# Designing a minibinder for a Parvarchaeota RNA-binding protein

The target is an RNA-binding protein from Candidatus Parvarchaeota.

Target sequence: MGKDEYAYVLEYMPFGLPDSKDRKASAIVFTDSLSLLLVALKKDVKVEPGLKVYIGENKRDEVHHIIQRITPDKLSGNGLASLNDRIATIVKENEEKYIDIINKLGSINVRLHSFHLLPGVGKKIVQKILEERTKAKFKSYEDFNERVGFTSDIAKSIEDRIMGELNGEDKYRYLLRGCSLTRQNQRLQR

Starting binder sequence: STEEVPPGENGAERRRYLARNAVSFEPMEDYGQRIRTKDGKIYEVYDILYAERIIRAHEEYRRRQ

The two are predicted to dock like this:
Amino acid sequence: MGKDEYAYVLEYMPFGLPDSKDRKASAIVFTDSLSLLLVALKKDVKVEPGLKVYIGENKRDEVHHIIQRITPDKLSGNGLASLNDRIATIVKENEEKYIDIINKLGSINVRLHSFHLLPGVGKKIVQKILEERTKAKFKSYEDFNERVGFTSDIAKSIEDRIMGELNGEDKYRYLLRGCSLTRQNQRLQR
Amino acid sequence: STEEVPPGENGAERRRYLARNAVSFEPMEDYGQRIRTKDGKIYEVYDILYAERIIRAHEEYRRRQ
Repeated sequence: MGKDEYAYVLEYMPFGLPDSKDRKASAIVFTDSLSLLLVALKKDVKVEPGLKVYIGENKRDEVHHIIQRITPDKLSGNGLASLNDRIATIVKENEEKYIDIINKLGSINVRLHSFHLLPGVGKKIVQKILEERTKAKFKSYEDFNERVGFTSDIAKSIEDRIMGELNGEDKYRYLLRGCSLTRQNQRLQR
Repeated sequence: STEEVPPGENGAERRRYLARNAVSFEPMEDYGQRIRTKDGKIYEVYDILYAERIIRAHEEYRRRQ
């Protein structure tokens, strides 16, 4: 698992989440490892959406501590739009990572392949993906889309899957978010 | 005595100290970890990611023993 040294602010909440008891200044931030985090802010610190903040183990300027992992339903409409934009940017900028995941995905059990969990990927498309992957590894999103005949765009399917995992829409919460995670972190999929 | 442990200037050094000297980890009621060390001190780590790093380092330390 890579280190989460930085995150991007999606939402500033000077009085905390609406249902919080302590009403302390907080923010929701998102990491390149696809973690959505509620953080407590240092005294008198204000942040704004788009700010990159340090969340590592050395001295921090904005974040006092990381409270918990949260689901996107805690975001405002503007916060959710920022999350979607950030996910799209990450998927676009990390093509090698996600193509490597696609080239390594296997069966979950005898009846279910991991590819079936991707939005827009049904039984026929899974068969085509496996056939093409056996011929040669996929080199890019464009290579995947062309060889599979996938008109829905695999990058968009990856984005939508990541959002579904953040929302807990099924029990496979770390298929794409956790392919670089350690075995310890994968236990959280239950 | 009990000490709150946020990340700070010596975060890596403190993580290594707690990883090597911890005898128990206990989830706190809200979030984070209560860590007891060999000398009987109690450290309350409220940062969930920092707590996870300490636990991972502790598990690595134990494997090397």

All structures and binding outcomes here are computed rather than measured.

## Trial 1

Making I48W and Y50R in the starting binder is predicted to be very harmful, so the start remains the baseline. In the binder's second helix, I48 lies against target I66, I67 and Q68, with a backbone hydrogen bond to I66, while Y50 rests on target E57. The variant cannot be placed reliably. Tryptophan may be too bulky, but either replacement could be responsible.

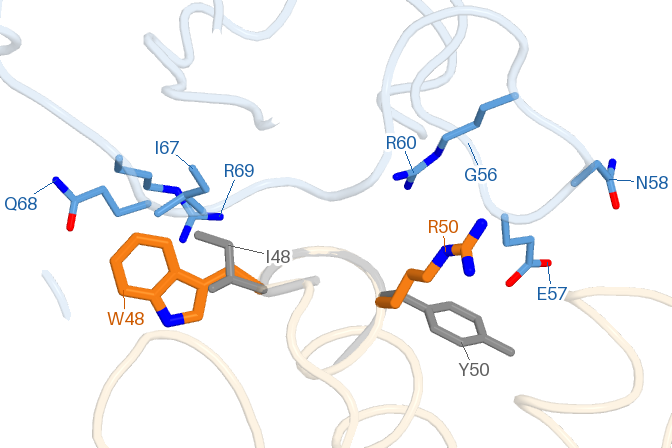
I48W and Y50R overlaid on the earlier pose near target E57 and I67, with old side chains gray, new ones orange and target residues blue. In every panel, a dashed line is a polar contact in that particular model; only those that persist from model to model count as bonds in the text.

## Trial 2

P7F with I48F comes out behind in the prediction and is dropped. Binder F7 touches target E57 and R60, as proline does. Binder F48 keeps its backbone hydrogen bond but trades target I67 for R69, suggesting that a ring fits this strand less well than isoleucine.

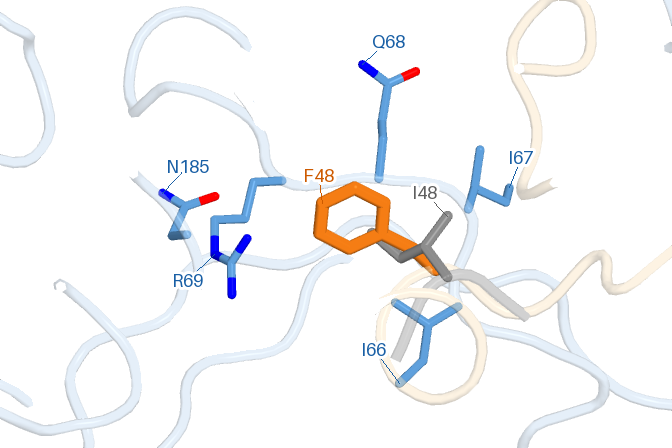
I48F beside target I66, I67, Q68 and R69.

## Trial 3

With E9Y, R15A and R53Q, predicted binding is greatly reduced, and the baseline stands. Binder E9 only grazes the target, but R15 forms a salt bridge with target E57, and R53 with target E5 and E57. Removing both positive charges may explain why no dependable pose emerges, though the individual effects are unresolved.

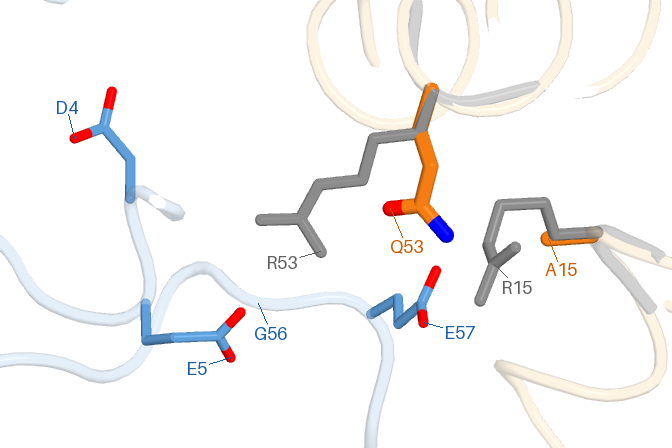
R53Q and R15A overlaid on the earlier pose near target D4, E5 and E57.

## Trial 4

P6Q is predicted to be helpful and enters the baseline. The proline has no lasting target contact, whereas glutamine lies against target H64. Binder G8 also gains a backbone hydrogen bond with target E57, and binder R53 meets target K3. Releasing proline's constraint may let the loop settle more comfortably.

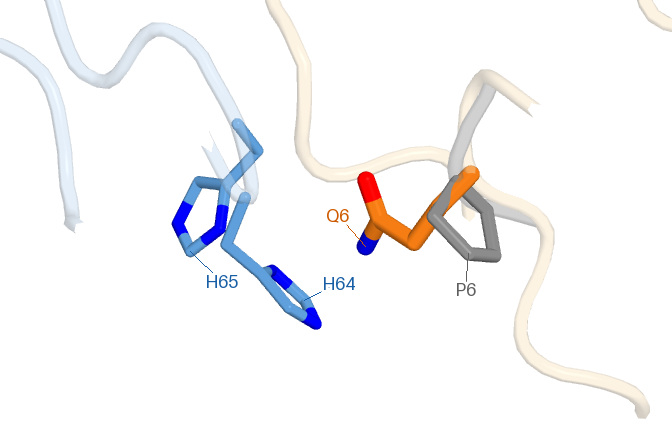
P6Q beside target H64 and H65.

## Trial 5

The variant with A12S and R15V is superior by the score, and both replacements are kept. In the binder's first helix, S12 turns alanine's glancing contact into packing against target E57 and a hydrogen bond to target N58. Binder V15 still touches E57 without the salt bridge, and binder G8 gains a backbone bond with target K59. Small side chains plausibly let this target loop sit closer.

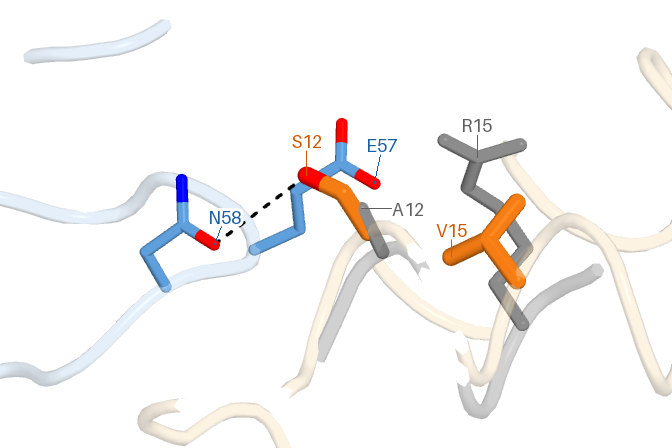
A12S and R15V beside target E57 and N58.

## Trial 6

Y31H with R53N comes out far behind in the prediction, leaving the baseline as it is. The binder shifts: position 31 leaves target Q68 to hydrogen-bond with target E5 and S35. Binder N53 holds no steady contact, losing arginine's salt bridges and its bond to the target D4 backbone. This trial alone cannot separate the two replacements.

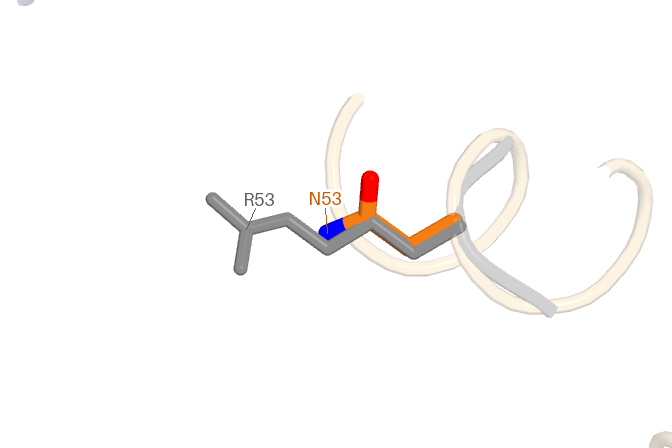
R53N, with the old binder overlaid on the new pose and no target residue near enough to draw.

## Trial 7

R53N alone is predicted to be harmless, but brings no gain and is not kept. The pose moves, yet asparagine touches target K3 and hydrogen-bonds to target E57, while the binder's G11 backbone gains a bond to target N58. These bonds, and relief from arginine's positive charge near K3, may offset the lost salt bridges.

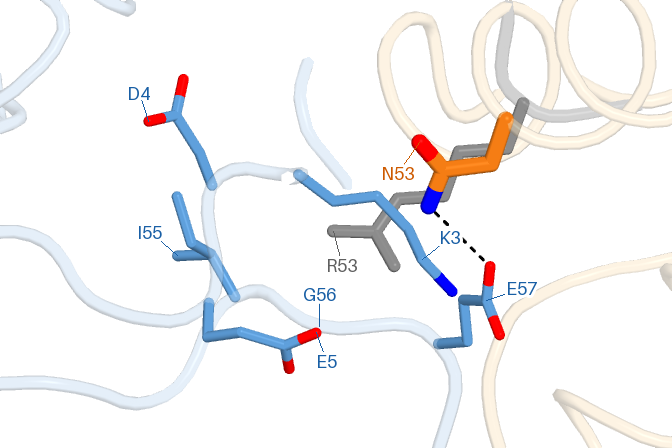
R53N among target K3, D4, E5 and E57.

## Trial 8

K38R leaves predicted binding essentially unchanged and is not adopted. Neither lysine nor arginine in this binder loop makes lasting contact with the target.

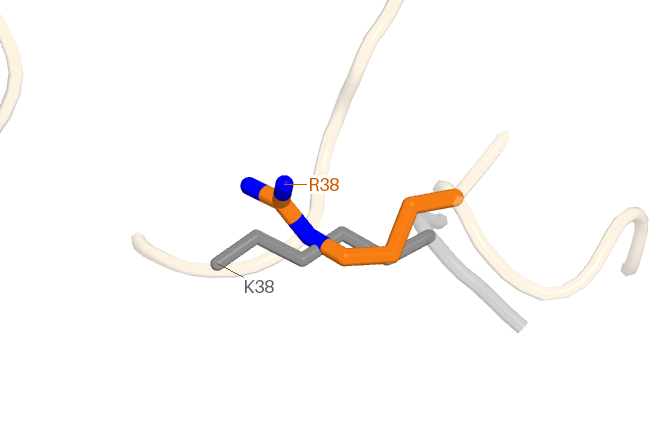
K38R, with no target residue near enough to draw.

## Trial 9

G11D is far inferior by the score and is discarded. Binder G11 skims target E57 and N58. With aspartate, the pose shifts, binder P7 leaves E57, and binder G8 loses its backbone bonds to target E57 and K59. An added side chain may crowd this close approach, and its negative charge may also repel E57.

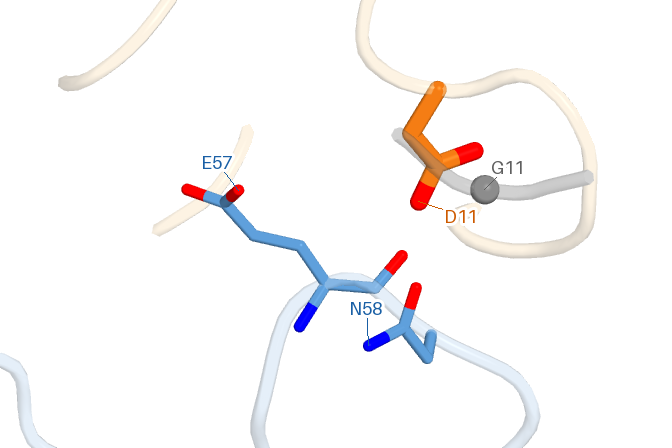
G11D beside target E57 and N58.

## Trial 10

T2V comes out about level in the prediction, so the baseline holds. This position in the binder's first strand has no steady target contact with either side chain.

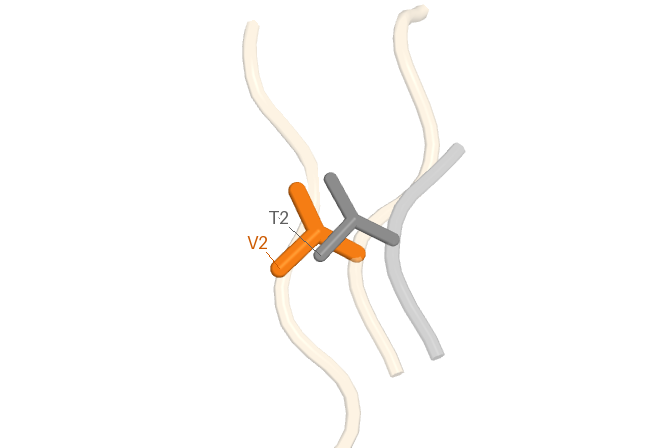
T2V, with no target residue within drawing range.

## Trial 11

Combining T2V, Y31H and R53N improves predicted binding, and all three join the baseline. Binder H31 rests on target Q68, as tyrosine does. Binder N53 again exchanges salt bridges for a hydrogen bond to target E57, and the G11 backbone bonds to target N58.

Only T2V distinguishes this variant from the much poorer one in trial 6, yet V2 has no steady target contact. The contacts do not explain its influence, but the comparison shows that predicted effects need not add up.

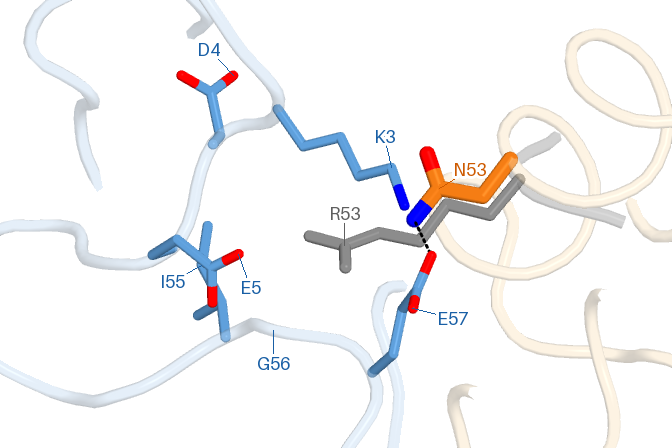
R53N beside target K3, E5 and E57.

## Trial 12

Together, Q6Y, H31G and N53R leave predicted binding about unchanged, and none is retained. Binder Y6 lies against target H64 and H65, which glutamine only brushes, and binder R53 recovers its salt bridges with target E5 and E57. Binder G31 gives up contact with target Q68. Gains and losses may cancel.

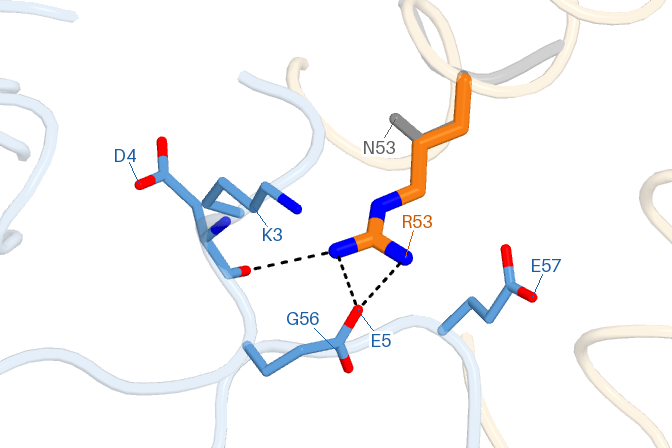
N53R near target K3, D4, E5 and E57.

## Trial 13

The set D47E, E52D and E59Y is predicted to be very harmful and is rejected. In the baseline, binder D47 forms a salt bridge with target R60 and a hydrogen bond to the target I66 backbone. Binder E52 pairs with target R69, while binder E59 has no regular partner. The variant has no trustworthy pose. Positions 47 and 52 keep their charges, so side-chain reach may matter, although E59Y could also contribute.

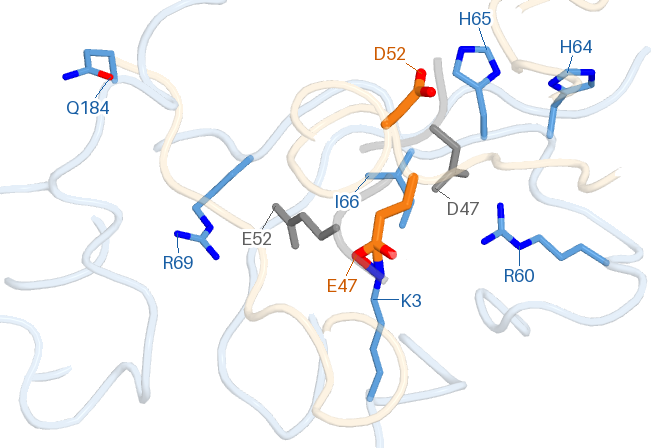
D47E and E52D with target R60, H65, I66 and R69.

## Trial 14

Predicted binding is reduced by I48T with Y50F, so neither is kept. Binder T48 adds hydrogen bonds to the target backbone but stops packing against target I67 and Q68. Binder F50 still touches target E57. The extra polar bonds may not repay the lost hydrophobic surface, though tyrosine's missing hydroxyl could matter too.

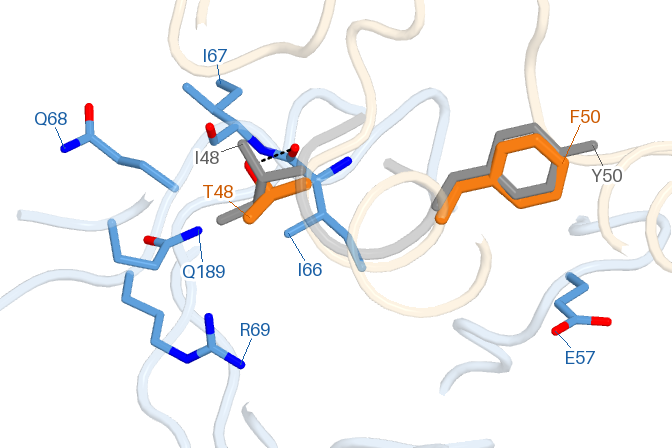
I48T and Y50F near target E57, I66, I67 and Q68.

## Trial 15

G11M, L49V and E52D together come out far behind in the prediction and are not carried forward. In a shifted pose, binder M11 presses against target E57, and binder positions 11 and 12 lose their hydrogen bonds to target N58. Binder V49 retains target I66 and adds target M1, but the shorter D52 loses the salt bridge to target R69. Crowding at 11 and insufficient reach at 52 are both plausible causes.

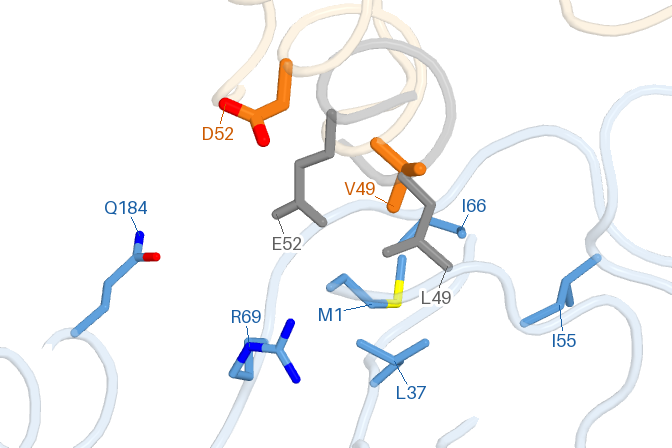
L49V and E52D near target M1, I66 and R69.

## The resulting design

The best design comes from trial 11 and carries T2V, P6Q, A12S, R15V, Y31H and R53N. It is far ahead of the start in the prediction, with a confidently modelled interface.

Final binder sequence: SVEEVQPGENGSERVRYLARNAVSFEPMEDHGQRIRTKDGKIYEVYDILYAENIIRAHEEYRRRQ

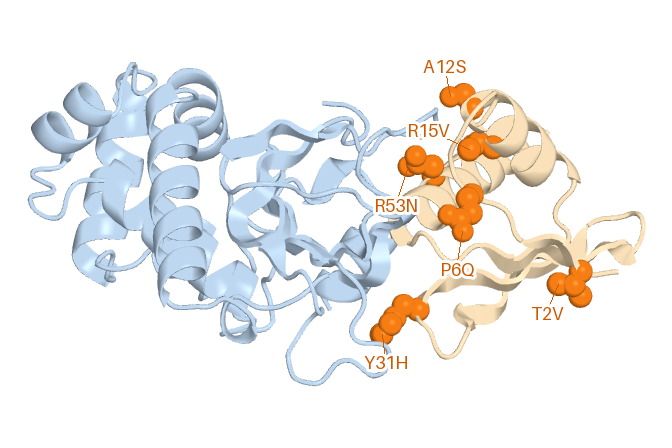
The final complex, with the target pale blue, the binder pale orange and side chains that differ from the start as orange spheres.

## What this target wants from a binder

Along the target strand from H64 to R69, the predictions favor aliphatic packing by binder I48 and L49, flanked by binder acids D47 and E52 reaching target R60 and R69. Variants with aromatic or polar residues at 48, or altered acid lengths, all fare worse, though always alongside other replacements.

At the target loop from E57 to R60, they favor backbone hydrogen bonds from binder G8 and G11, packing by P7 and Y50, and the compact pairing of polar S12 with nonpolar V15. Glutamine is preferred to proline at binder position 6, and acidic or long side chains at 11 are best avoided.

Binder position 53 can engage target E57 through either arginine or asparagine. The predictions favor N53 with H31 when V2 accompanies them, so these replacements should be judged as a set.